The target is the domain of unknown function DB domain-containing protein from Rhabditida.

Target sequence: MKACCARQTTADKECKKKFCGFNAINQNNILHFLNMCSPRNDTVRLMWDCASSKRDHVQCCKKKNVLPACMPYCQASHRTPIDYLNHLICLQNFNTIRDCFKDYLNGNPNIYGDQ

Starting binder: MTDEEKLEELKRQSKQFIHFIVLYASEKVDKEEFPRKLARNLSKVKSLEELREFLRELIVEARQNFSPENKDVLEDIEEVINIFRKRAN

Predicted starting complex, target first:
Amino acid sequence: MKACCARQTTADKECKKKFCGFNAINQNNILHFLNMCSPRNDTVRLMWDCASSKRDHVQCCKKKNVLPACMPYCQASHRTPIDYLNHLICLQNFNTIRDCFKDYLNGNPNIYGDQ
Amino acid sequence: MTDEEKLEELKRQSKQFIHFIVLYASEKVDKEEFPRKLARNLSKVKSLEELREFLRELIVEARQNFSPENKDVLEDIEEVINIFRKRAN
């Protein structure tokens, strides 16, 4: 994840430093990440691309009981919804979605081919 | 966007946010009745002015019912409620 964020040169440097990493962001600080980083360029979208590897994780999310309304955040091969205020019910599923992303990236190169 | 459309959108967003707030409530809080009370009070809101008042009270309710160990999350929650208050004008 960190190697991918380093290539995201237009993403906010402070946000990348604080939140880039599957161990750096969780359900307890996801709201802080969104409050701080959503007004800063495309930072949230670019970091989500790195976390999700821009892949479809719907199968993993369904297996782990992510709410059906939150599947757009798991289907990252399409553009994910950027207005998180319309999907606040999904904050309770954040750790589960993150873990699906982490499991995939542990076995695969990132979107730039880094291992 | 009309005031009625804005009101309905902000009420929907606030209702969803109540579910997140409850995750951090103290162990003494009834995790079924507390969100039900908040949703019931929100359903009575019929204007943007009443919504701004509900949102002010929501900050007070969150402070009174938060677990002390979740103090940092409380600040983030208050920031989102204040975004809703700004959108309600």

All structures and binding effects here are computed estimates that experiments would have to confirm.

## Trial 1: Q13R, L23F

The binder's Q13 rests on target L85 and hydrogen-bonds to N86, while its L23 meets target Q92. Is the variant predicted to bind more tightly or more loosely than the reference, the best design so far?

More loosely. No reliable binding arrangement emerges, so contacts cannot explain why, and the starting design remains the reference.

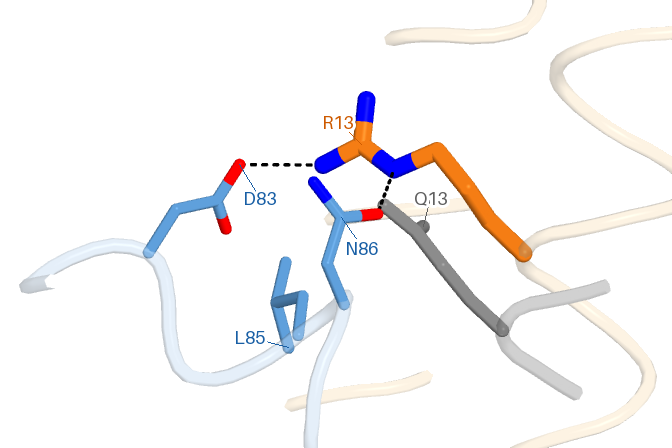
Q13R beside target D83, L85 and N86, with the old side chain gray, the new one orange and target residues blue. These views use one predicted model apiece and draw its polar contacts as dashes; the discussion ignores those that don't recur across predictions.

## Trial 2: F20M, V73I, I77L

The binder's F20 lies against target L31 and L91, while its V73 and I77 graze target N28 and L31 respectively. Are these mutations bad news for predicted binding?

No, the news is neutral, and the reference stays. M20 settles on target L88 instead, and I73 leans on N28. Other contacts come and go, so gains and losses may cancel.

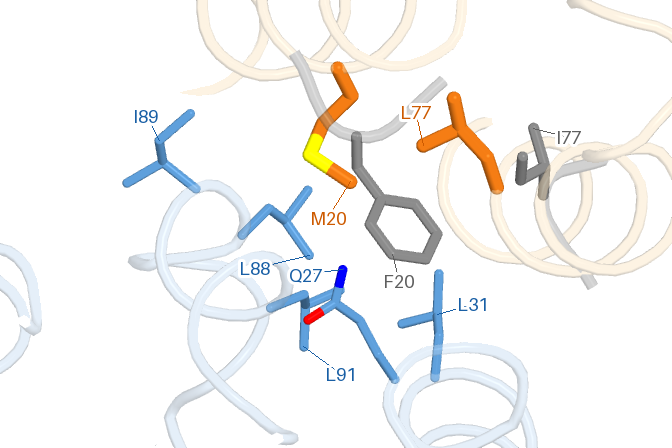
F20M and I77L near target L31, L88 and L91.

## Trial 3: Q16N, Y24F, E79Q

The binder's Q16 nestles against target L88 and I89 and hydrogen-bonds to their backbone. Its Y24 bonds to target N28 and the Q27 backbone, and its E79 touches target N35. Does the target get a stronger predicted partner?

No, a much weaker one, with no trustworthy placement. Asparagine may be too short to reach the backbone, and phenylalanine lacks tyrosine's hydroxyl, but neither effect is isolated.

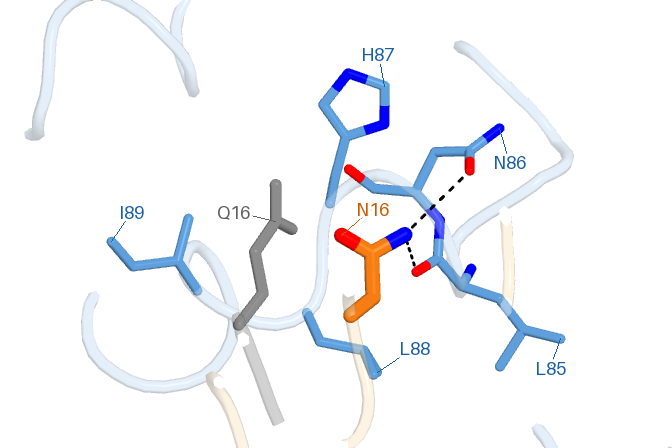
Q16N beside target L88 and I89.

## Trial 4: F17V, R87E

The binder's F17 covers target L31 and L88, and its R87 only brushes target L85. What do these mutations do to predicted binding?

They weaken it greatly, leaving the complex uncertain. Valine may be too small to cover the leucines, though the charge reversal at 87 could also matter.

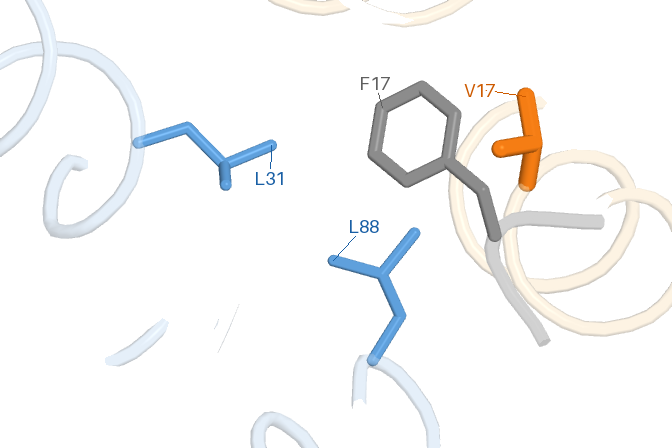
F17V beside target L31 and L88.

## Trial 5: F17K, E79D

Lysine replaces the binder's ring over target L31 and L88, and the acid beside target N35 is shortened. Should we expect tighter or looser binding?

Much looser, without a dependable model of the complex. Burying a charge against leucines is usually costly, which makes K17 a plausible cause, though it is not tested alone.

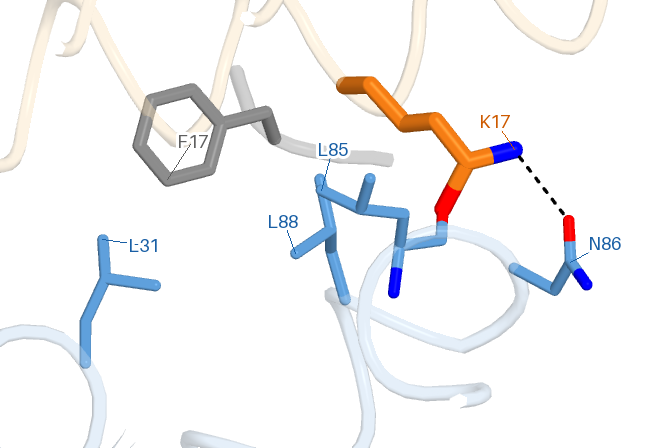
F17K among target L31, L85 and L88.

## Trial 6: E9G, E79D, R87E

The binder's E9 and R87 lightly touch target N86 and L85 respectively, and its E79 meets target N35. Is changing them bad news?

Yes, predicted binding suffers badly, and the binder's position becomes unclear. Glycine may loosen the first helix, and E87 adds negative charge near the target loop carrying D83. Both explanations are conjecture.

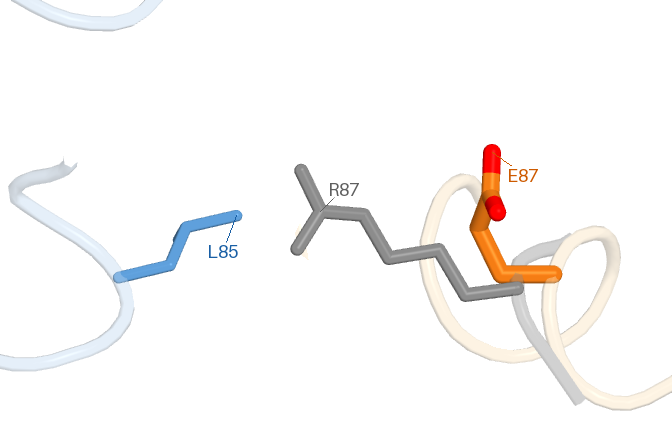
R87E near target L85, with the variant laid onto the earlier design's pose.

## Trial 7: E9Q, Q13R, L23F

Trial 1's mutations, at the binder's contacts with target L85, N86 and Q92, return with a change to E9, which skims target N86. Does this make a stronger predicted partner?

No, a far weaker one. Again there is no reliable arrangement from which to read a cause.

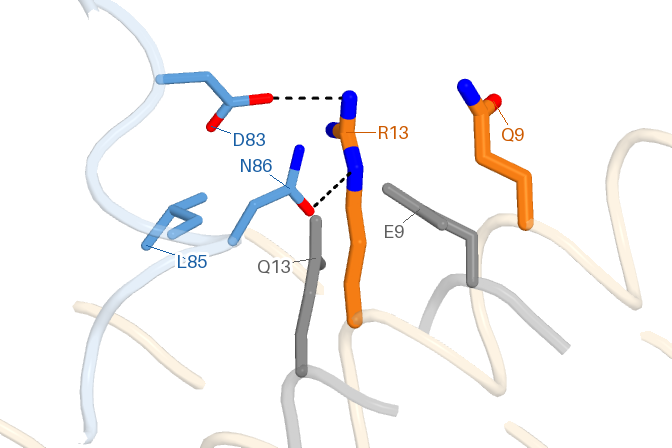
Q13R and E9Q near target D83, L85 and N86.

## Trial 8: Q16L, F20L, I77F

The binder's Q16 bonds to the backbone of target L88 and I89, its F20 covers target L31 and L91, and its I77 grazes target L31. What happens to predicted binding?

It weakens sharply, and no convincing complex forms. Leucine cannot make glutamine's side-chain hydrogen bonds, and moving the aromatic bulk from 20 to 77 may also spoil the fit.

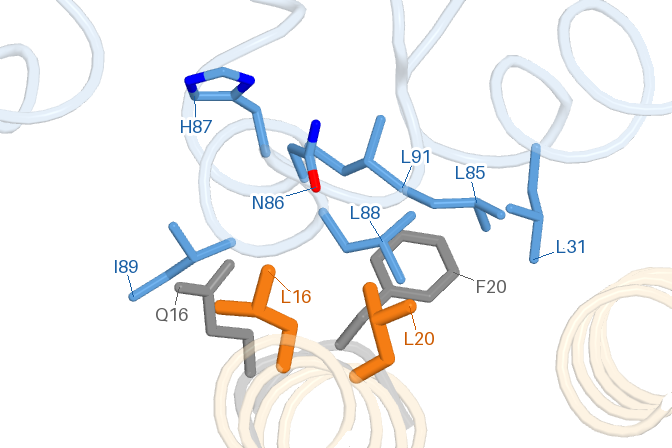
Q16L and F20L near target L31, L88, I89 and L91.

## Trial 9: E9Q, Y24Q, E79K

The binder's E9 skims target N86, its Y24 hydrogen-bonds to target Q27 and N28, and its E79 rests on target N35. Is predicted binding tighter or looser?

Tighter, and this variant becomes the reference. All three new side chains touch the target only lightly, while binder D76 gains a hydrogen bond to target N35. That bond or the removal of two negative charges may help, but the contacts explain little. Y24's bonds appear dispensable.

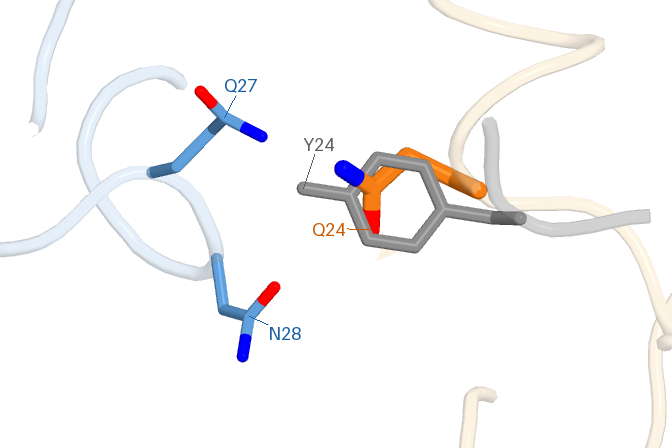
Y24Q beside target Q27 and N28.

## Trial 10: Q13R, F17L, K79V

The binder's Q13 meets target L85 and N86, its F17 covers target L31 and L88, and its K79 just reaches target N35. Is this set bad news?

No, very good news: predicted binding rises greatly, and all three mutations carry forward. R13 keeps glutamine's contacts and adds a salt bridge to target D83. L17 holds target L88 alone, V79 sits against N35, and binder V80 gains target L85, although binder D76 loses its recent bond.

The charge pairing is an attractive explanation, but credit is shared. Q13R also appears in trials 1 and 7, so its value probably depends on the surrounding sequence.

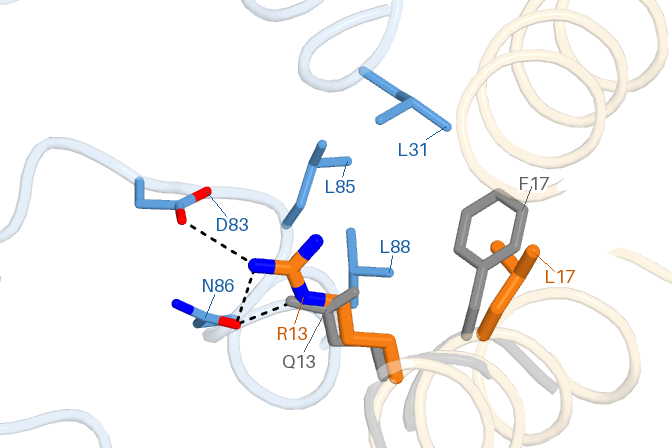
Q13R and F17L near target D83, L85, N86 and L88.

## Trial 11: L23F, R87M

The binder's L23 now lies against target Q27 and Q92, and its R87 brushes target L85. Does the target gain a stronger predicted partner?

No, an equivalent one, so the reference stands. F23 and M87 keep the same neighbors. Binder Q16 adds a bond to the target's N86 backbone and contact with H87, without evident net benefit.

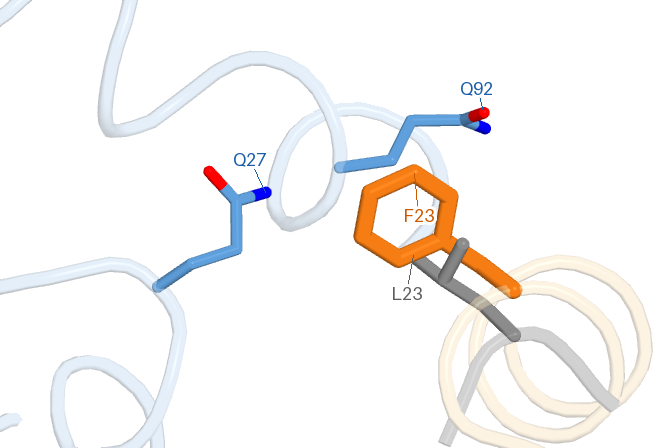
L23F between target Q27 and Q92.

## Trial 12: R12Y, Q16K, F20V

The binder's R12 grazes target N86, its Q16 grips target L88 and I89, and its F20 covers target L31 and L91. What do these mutations do to predicted binding?

They weaken it severely, leaving no credible placement. Lysine cannot both donate and accept hydrogen bonds as glutamine does, and valine probably leaves a gap over the leucines.

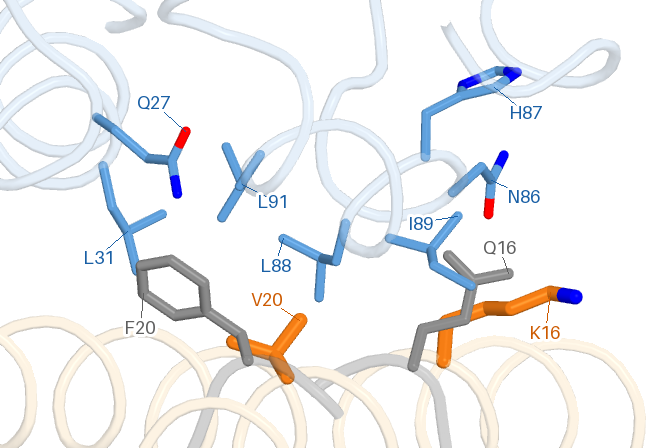
Q16K and F20V near target L31, L88, I89 and L91.

## Trial 13: L17A, D76N, F84I

The binder's L17 touches target L88, and its F84 covers target L85 and L88. Its D76 lies against target L31 and H32, bonding to H32 and, through its own backbone, to N35. Is tighter or looser binding expected?

Far looser, with the arrangement unresolved. Shrinking two side chains around target L88 plausibly exposes it, and losing the charge beside H32 may contribute.

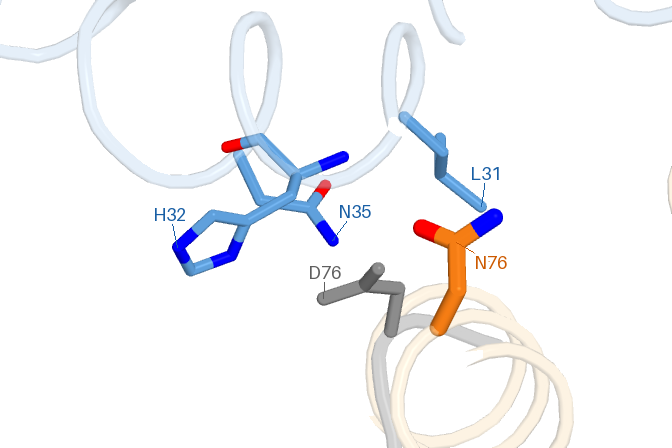
D76N near target L31, H32 and N35, with the variant laid onto the earlier design's pose.

## Trial 14: R13M, I83R, F84Y

The binder's R13 pairs with target D83 and meets L85 and N86. Its I83 grazes target L85, and its F84 covers target L85 and L88. Is this bad news for predicted binding?

Yes, it suffers, despite many new contacts. Binder R83 hydrogen-bonds to target S38, Y84 and the N35 backbone, and binder R87 takes over the bridge to target D83. However, M13 loses arginine's polar interactions, and binder Y84 bonds to the target's L85 backbone but leaves L88. Contacts from binder H19 and L23 to target I89 and Q92 also vanish. The added bonds apparently cannot repay these losses.

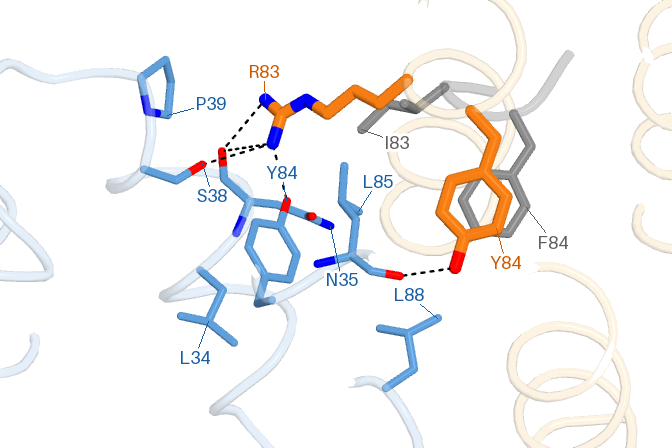
I83R and F84Y near target N35, S38, Y84, L85 and L88.

## Trial 15: L23F, N70K

The binder's L23 meets target Q27 and Q92, while its loop residue N70 has no lasting target contact. Is the variant a stronger predicted partner?

Yes, and it becomes the reference. F23 keeps both neighbors, and K70 brushes target N28. Binder Q16 again reaches target N86 and H87, and binder Q24 bonds to the target's Q27 backbone. The ring may seat the first helix more snugly, but L23F accompanies a neutral result in trial 11, so K70 or the retained R87 may matter too.

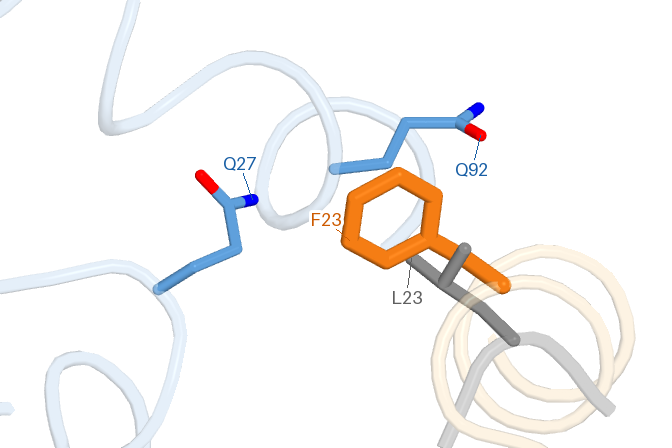
L23F beside target Q27 and Q92.

## Trial 16: H19N, F23L, K70R

The binder's H19 rests on target I89, its F23 spans target Q27 and Q92, and its K70 skims target N28. What becomes of predicted binding?

It weakens greatly, so the reference stays. N19 still touches target I89, but L23 loses Q27 and R70 makes no lasting contact. The latest gains at binder Q16 and Q24 disappear. This fits a supporting role for F23, though the smaller residue at 19 may share responsibility.

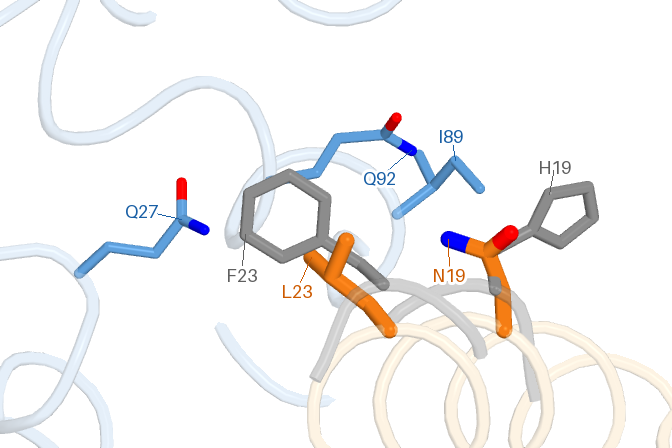
F23L and H19N near target Q27, I89 and Q92.

## What the predictions favor

The best design comes from trial 15 and carries E9Q, Q13R, F17L, L23F, Y24Q, N70K and E79V. It is predicted to bind far better than the start, with a confidently modelled interface.

Final binder: MTDEEKLEQLKRRSKQLIHFIVFQASEKVDKEEFPRKLARNLSKVKSLEELREFLRELIVEARQNFSPEKKDVLEDIEVVINIFRKRAN

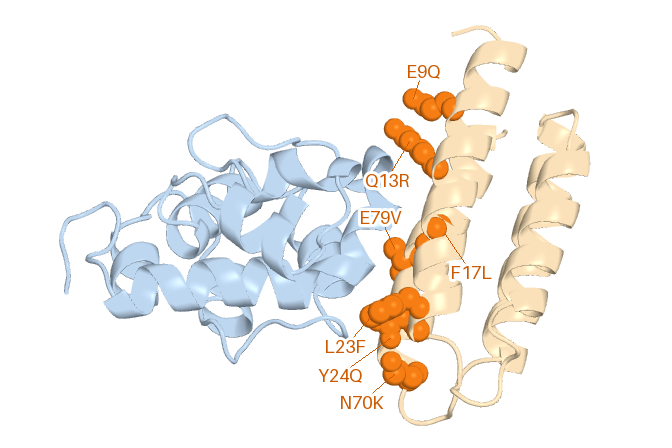
The final complex, with the target pale blue, the binder pale orange and side chains that differ from the start as orange spheres.

The predictions favor covering target L31, L85, L88 and L91 with sizeable nonpolar side chains, here binder L17, F20, V80 and F84. Methionine is tolerated at 20 in one combination. Binder position 16 appears to need glutamine for the target backbone at N86, L88 and I89, as every variant replacing it fares much worse.

Around this core, the favored binder has arginine at 13 for target D83, histidine at 19 against I89, phenylalanine at 23 across Q27 and Q92, and glutamine at 24 for the Q27 backbone. Its D76 sits beside target H32, and its V79 beside N35.

The predictions discourage small or charged residues at binder position 17, aspartate at 79, glutamate at 87, and trading nonpolar coverage for extra hydrogen bonds. Because every trial combines mutations, these preferences are inferred from combinations.